Substitutions in a minibinder against a Chroococcales nucleotidyltransferase

The binder covers a largely helical surface of a nucleotidyltransferase from Chroococcales, where leucine, isoleucine, valine and phenylalanine side chains lie among acidic residues and a loop. The 78-residue minibinder meets this surface mainly with its second and third helices.

Target sequence: MRKDGERVQDIQEAILRIEKYSIRGKNVFLQDELIQTWILHHLQIIGEASRAMSEDFVNSHPEIEWLDIADFRNVIVHEYFQKTL

Starting binder: MSEEEIEELYEETEKKIDEMAKELEEKAKKGELSPIQKSLFQMMKLGFKILKTQPISPEDKEKIAKGIFSLYDIIKIV

This is the structural model for those sequences.
Amino acid sequence: MRKDGERVQDIQEAILRIEKYSIRGKNVFLQDELIQTWILHHLQIIGEASRAMSEDFVNSHPEIEWLDIADFRNVIVHEYFQKTL
Amino acid sequence: MSEEEIEELYEETEKKIDEMAKELEEKAKKGELSPIQKSLFQMMKLGFKILKTQPISPEDKEKIAKGIFSLYDIIKIV
């Protein structure tokens, strides 16, 4: 379906952007809040694209826990507040 | 790089990703992954499935595989 193809491209681009920023090294990632925020943003894009996948695409990949991907935003909010509070 | 060398790199890359996935799956079964690590692991698995099933150029396959390695590295530090 055309919609699934666009979502796959979104995921591919998000993965590439995560790699581009993480290549700066683990120490930079741990100390640079802008890089952390940008990486989290692209991870949320993967979550949103995963939610928009058709049932046919989701059912053809049952080894993936799709709800875990789609719920990423809620997981980040919960873990972030517990960690900082 | 020859076609044989490129093909060997793909096989080694897929094998490495499979080993990373098996390690993380075992940790998940033992309850050793946090909620954020679980989400990242499933994103890593999705990226790998896309890499294997979609028509992607050899150069883009290498870049996406490195992106999957980056997800694995992030899992280890969060």

All structures and binding changes described here are computational predictions rather than experimental observations. Each trial makes two substitutions in the parent, the best binder so far, and is judged against it. Because substitutions come in pairs, an outcome belongs to the pair, and explanations are inferences.

The first trial combines K45E and L46Y, and the variant is a poorer predicted binder. In the parent, Lys45 hydrogen bonds to the backbone of target Glu63, while Leu46 nestles among target Ile11, Ile64, Trp66 and Ile69. The variant cannot be placed reliably, but glutamate may be repelled by the acidic loop, and tyrosine may crowd the leucine's pocket.

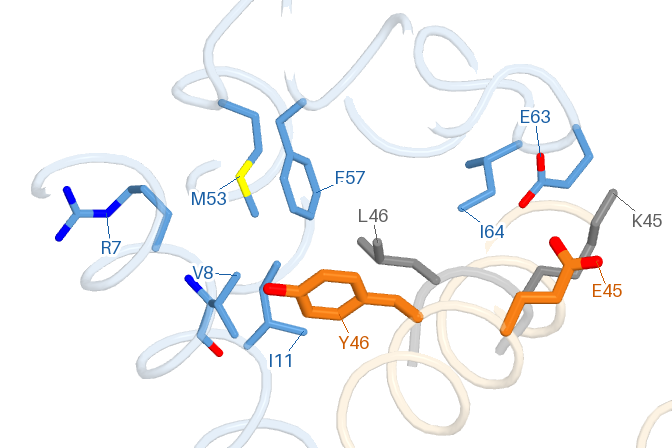
L46Y and K45E, overlaid on the parent's pose near target Ile11, Glu63 and Ile64, with old side chains gray, new ones orange and target residues blue. Throughout, dashed lines are the polar contacts of just the one model drawn; the text goes by what most predictions agree on, which may be fewer bonds.

With S39A and G47I, predicted affinity rises. Binder Ser39 hydrogen bonds to the backbone of target Asp68 and rests against Phe72; alanine gives up that bond and only grazes the area. On the same helix, isoleucine reaches target Ile15, which glycine scarcely meets, and binder Ile64 gains contact with it too. The added nonpolar burial plausibly outweighs the lost bond. Both substitutions enter the parent.

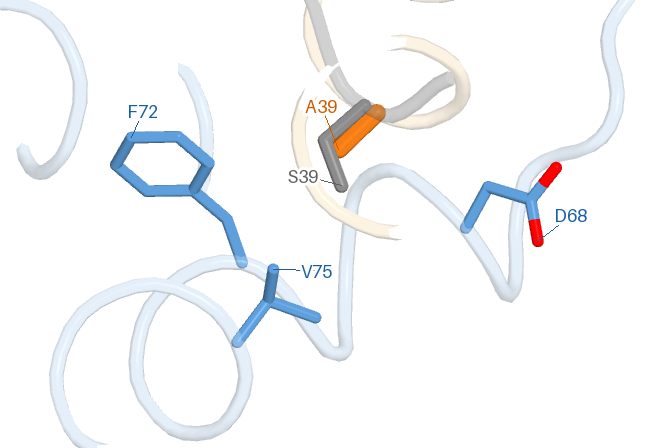
S39A beside target Asp68, Phe72 and Val75.

The pair I50F and K66L is strongly disfavored by the calculation, and no dependable pose emerges. Binder Ile50 sits against target Val8, Ile11 and Gln12, where a rigid ring may not fit. Lys66, in the third helix, lies along target Glu19, so leucine removes a positive charge beside an acid. The parent stays.

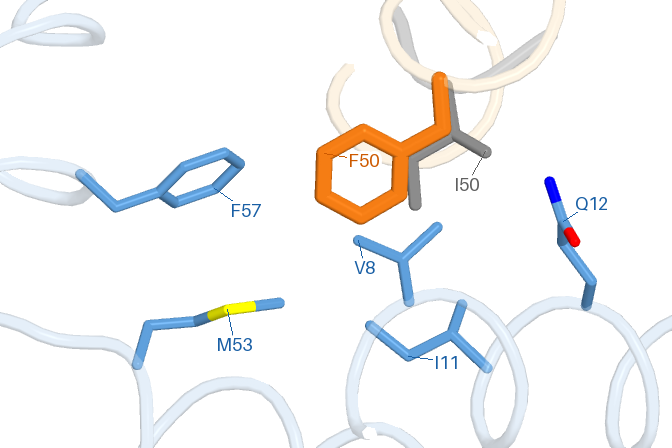
I50F with target Val8, Ile11 and Gln12.

P35D with M43A gives a far poorer predicted binder. The parent's Pro35 touches target Val75, and its Met43 extends among target Leu43, Ile46, Ile69 and Phe72. The variant's placement is uncertain, but alanine would leave that hydrophobic center unfilled, while aspartate would put a charge beside a valine.

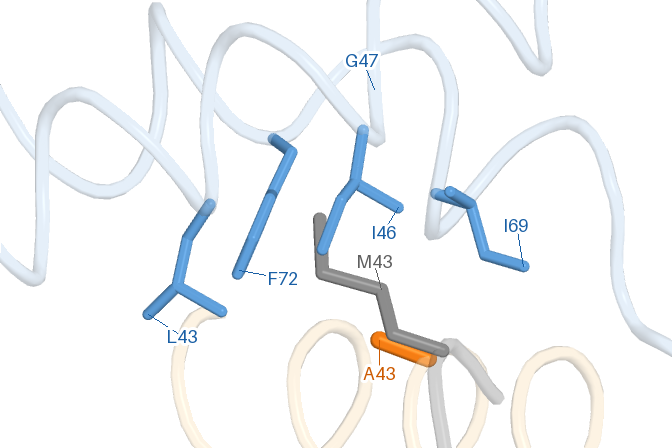
M43A among target Leu43, Ile46, Ile69 and Phe72.

When M43A is paired with K38Q instead, predicted affinity again falls sharply, without a trustworthy pose. Binder Lys38 only brushes target Asp68, so glutamine seems the milder change, although it removes a charge. The shared loss of methionine is the likelier cause in both trials, but it is never tested alone.

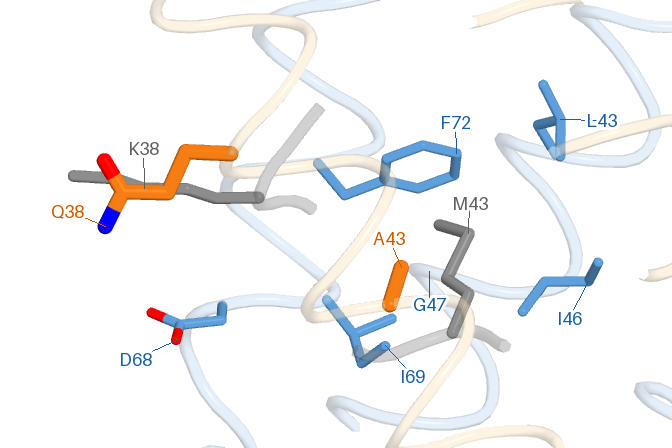
M43A and K38Q with target Leu43, Asp68, Ile69 and Phe72.

Next come Q42L and I56T, which the calculation heavily disfavors. Binder Gln42 hydrogen bonds to the backbone of target Glu65 and lies against Asp68 and Ile69; a leucine side chain cannot make that bond. Threonine also shrinks the loop residue that touches target Gln12. How the variant would sit is unresolved.

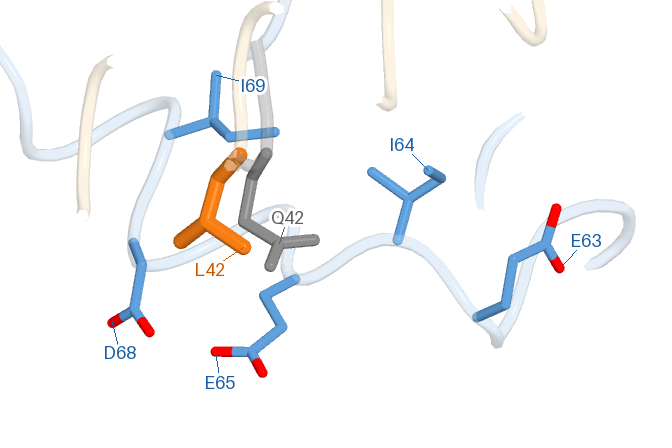
Q42L near target Glu65, Asp68 and Ile69.

I36F and L71G together make a much poorer predicted binder, with no credible arrangement of the complex. The parent's Ile36 meets target Val75 and Ile76, and phenylalanine may be too bulky there. Glycine removes the contact of binder Leu71 with target Ile15 and may also loosen the third helix.

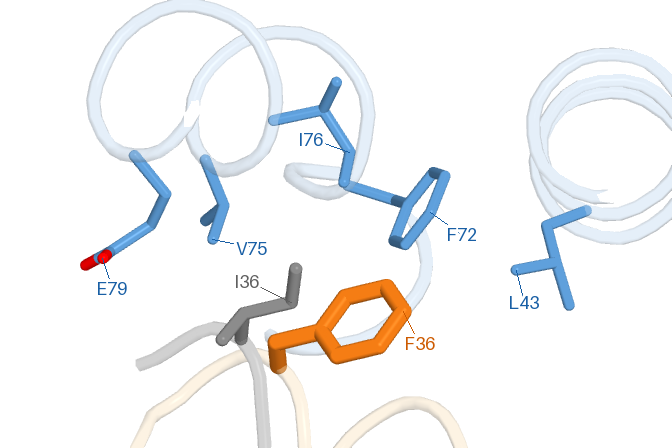
I36F, overlaid on the parent's pose, near target Phe72, Val75 and Ile76.

With P35G and K63R, predicted affinity rises sharply. Glycine only skims target Val75, where proline makes firm contact, and lightly meets Glu79. Arginine keeps the lysine's contact with target Leu16, and binder Lys38 now settles against target Asp68. These modest changes hardly explain so large a gain, though glycine may let the start of the second helix adjust, and arginine suits the nearby target Glu19. Both are carried forward.

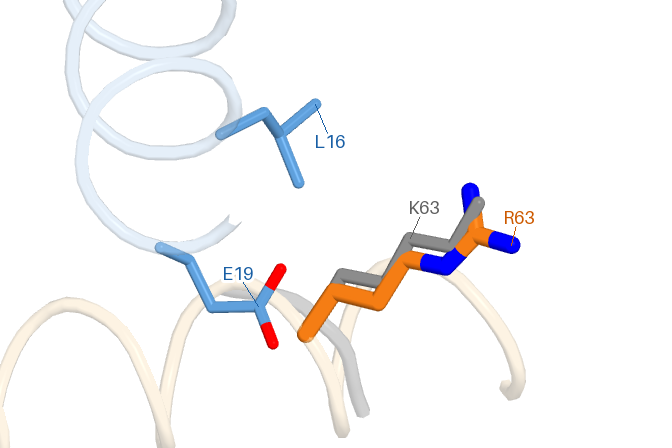
K63R beside target Leu16 and Glu19.

The trial of A39V and I64R yields a far poorer predicted binder that cannot be positioned with confidence. Binder Ala39 now lies against target Phe72, where branched valine may lack room and is less comfortable in a helix. Binder Ile64 covers target Ile15 and Leu16, an unpromising place to bury arginine's charge.

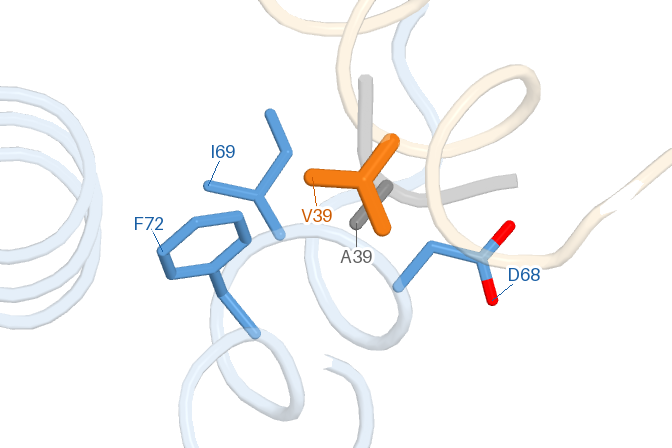
A39V with target Asp68, Ile69 and Phe72.

For L40K with I77V, predicted affinity falls steeply and the binding geometry is left in doubt. Lysine brings a charge to the spot where binder Leu40 meets target Leu43. Valine shortens binder Ile77, which reaches target Phe29 and Leu30 from the third helix. Either could weaken nonpolar packing.

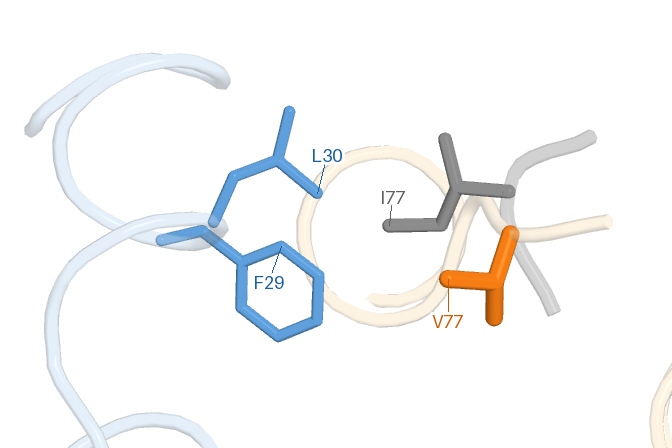
I77V, overlaid on the parent's pose, beside target Phe29 and Leu30.

L40I and Q42K are strongly disfavored by the calculation. Isoleucine still touches target Leu43, but lysine keeps only Asp68 of the glutamine's partners, losing the bond to the target's Glu65 backbone. The binder shifts: its Lys49 replaces its Lys45 in bonding to target Glu63, and its Leu46 leaves target Trp66. New contacts with target Val75 and Ile46 apparently do not compensate. As with Q42L, this suggests that glutamine helps set the helix's position.

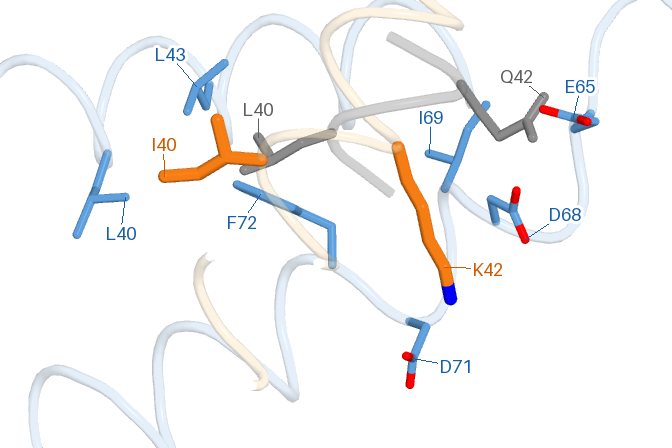
Q42K and L40I with target Leu43, Glu65, Asp68 and Ile69.

Combining K49R with I64N produces a much poorer predicted binder. Arginine keeps the lysine's contact with target His61 and adds a hydrogen bond to it and a salt bridge to Glu63. Asparagine, however, largely withdraws from target Ile15 and Leu16, and the binder also loses contacts with target Asp68 and Gln12. Polar bonds at an edge seem a poor trade for hydrophobic cover.

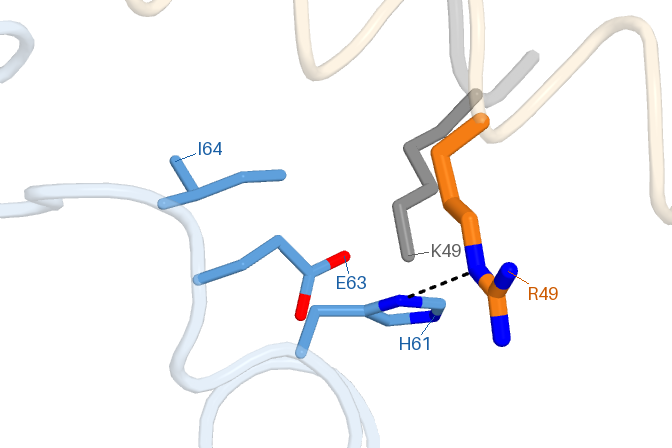
K49R near target His61, Glu63 and Ile64.

After L46I and K49S, predicted affinity falls a long way. Isoleucine retains target Ile64 and Trp66 and adds Met53 and Phe57, while serine touches Phe57 and hydrogen bonds to His61. The binder's terminal Val78 also gains a backbone bond to target Tyr80. Yet contacts with target Gln12, Leu16 and Glu19 disappear, so local gains may come at the cost of fit elsewhere.

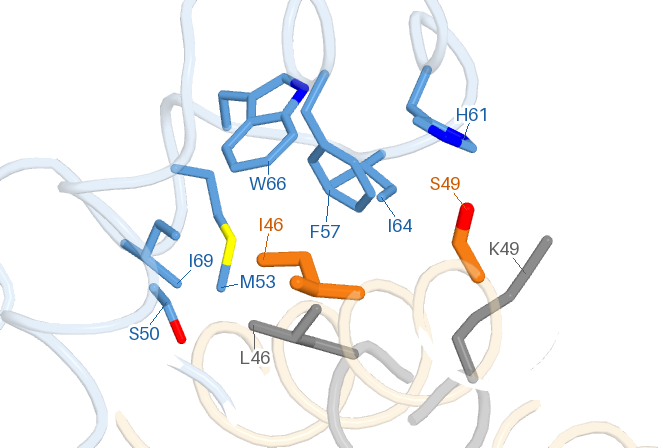
L46I and K49S with target Met53, Phe57, His61 and Trp66.

I36L with K49L makes a better predicted binder. Leu36 keeps target Val75 and Ile76, reaches Phe72, and hydrogen bonds through its backbone to Glu79. Leu49 rests against target His61 as lysine does. Binder Leu46 gains contact with target Ile11 while binder Ile47 loses it. Leucine favors helices and may fit these sites more closely. This variant becomes the parent.

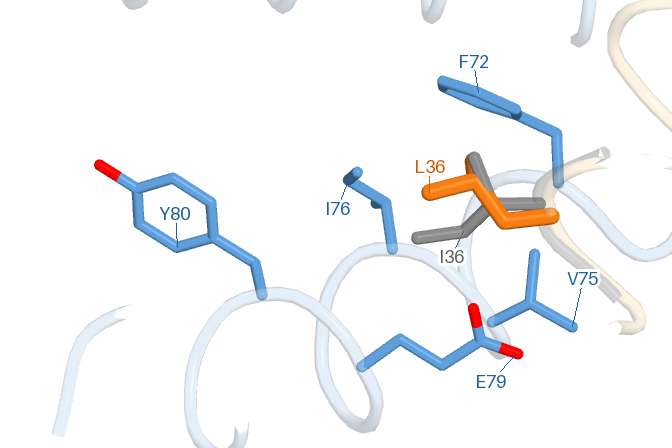
I36L among target Phe72, Val75, Ile76 and Glu79.

The calculation strongly disfavors M43P with L49F, and finds no convincing pose. Proline removes the methionine's reach into the target's hydrophobic center and probably distorts the second helix. Phenylalanine puts a larger group against target His61, but its effect cannot be separated from the proline's.

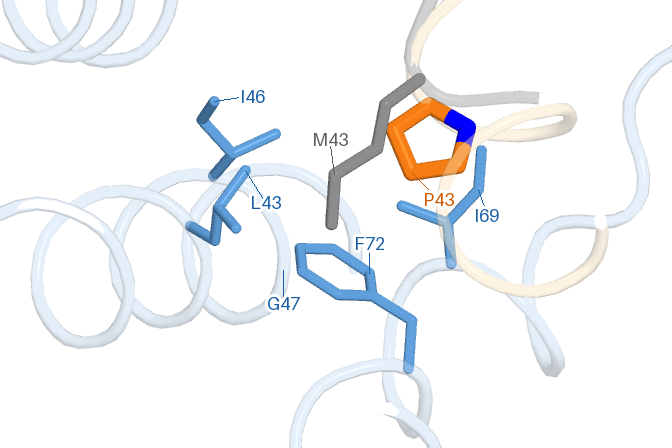
M43P with target Leu43, Ile46, Ile69 and Phe72.

With G35D and K45Y, predicted affinity falls markedly. The parent's Gly35 makes a backbone hydrogen bond to target Glu79; aspartate loses it and touches Val75, perhaps because the two acids repel. Tyrosine lies against target Glu63 and Ile64 but lacks the lysine's bond to the loop backbone. Binder Lys38 and Gln42 both leave target Asp68, and nonpolar contacts elsewhere rearrange.

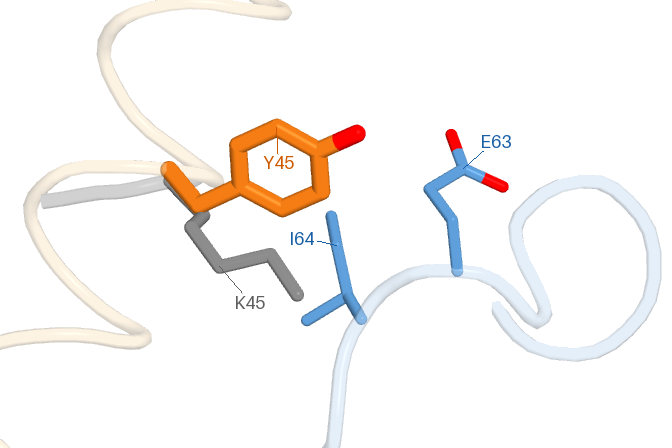
K45Y beside target Glu63 and Ile64.

L36H and L49N give a far poorer predicted binder whose placement is unclear. Histidine puts a polar ring against target Phe72, Val75 and Ile76, and asparagine offers target His61 less nonpolar surface. Both are also weaker helix formers than leucine, which may add to the cost.

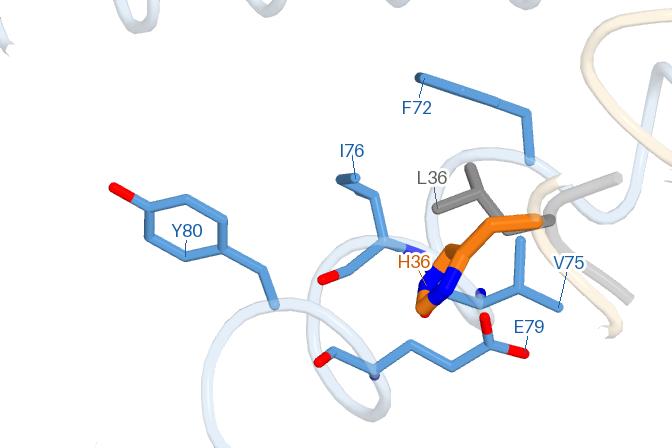
L36H, overlaid on the parent's pose, near target Phe72, Val75 and Ile76.

L36P and K45E are heavily disfavored by the calculation, again without a reliable pose. Proline has no backbone NH to offer target Glu79 and cannot match leucine's reach. Glutamate, as before, places a negative charge beside target Glu63. The parent is retained.

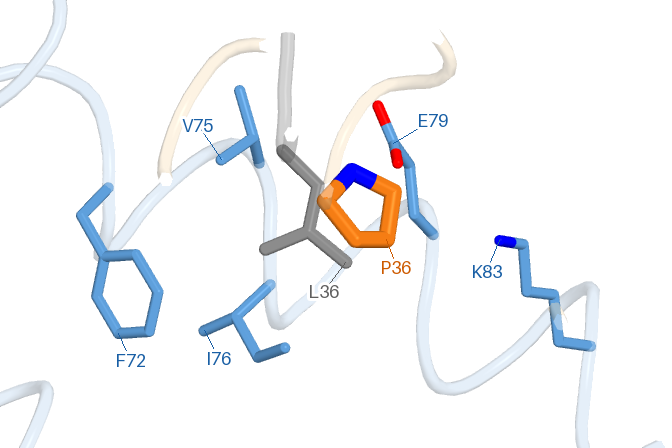
L36P, overlaid on the parent's pose, near target Val75, Ile76 and Glu79.

The best design overall carries P35G, I36L, S39A, G47I, K49L and K63R. It is a far better predicted binder than the start, with a confidently modelled interface in which its Arg63 forms a salt bridge with target Glu19 and a hydrogen bond to the Leu16 backbone.

Final binder: MSEEEIEELYEETEKKIDEMAKELEEKAKKGELSGLQKALFQMMKLIFLILKTQPISPEDKERIAKGIFSLYDIIKIV

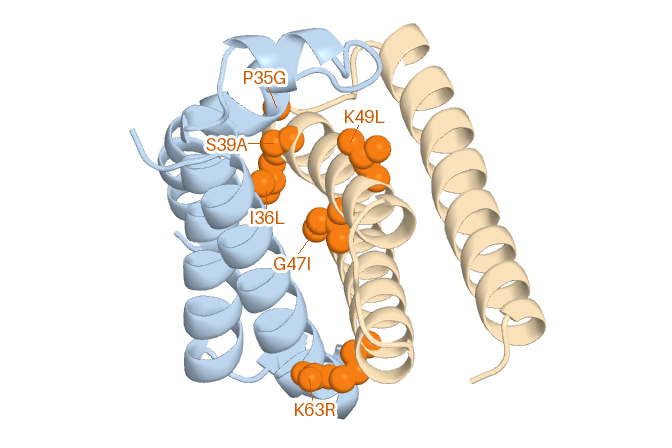
The whole final complex, with the target pale blue, the binder pale orange and side chains that differ from the start shown as orange spheres.

Against this target, the predictions favor a continuous, mostly aliphatic binder face. Met43 fills the center at target Leu43, Ile46, Ile69 and Phe72, flanked by the binder's Leu36, Leu40 and small Ala39. Binder Leu46 and Ile50 cover the region around target Ile11, while binder Ile47, Ile64 and Leu71 converge on target Ile15. Toward the edges, binder Leu49 meets target His61 and binder Ile77 meets target Phe29 and Leu30.

Around that face, the predictions favor polar groups matched to the target's acids and exposed backbone: Gln42 for target Glu65, Lys45 for target Glu63, Arg63 for target Glu19, and backbone donors at Gly35 and Leu36 for target Glu79. With the caution that every substitution is judged in a pair, they argue against acids at binder positions 35 and 45, polar side chains at 36, 40 and 64, aromatic rings at 36, 46 and 50, shortening Met43, and proline at 36 or 43. An extra hydrogen bond is not expected to help if the surrounding packing is lost.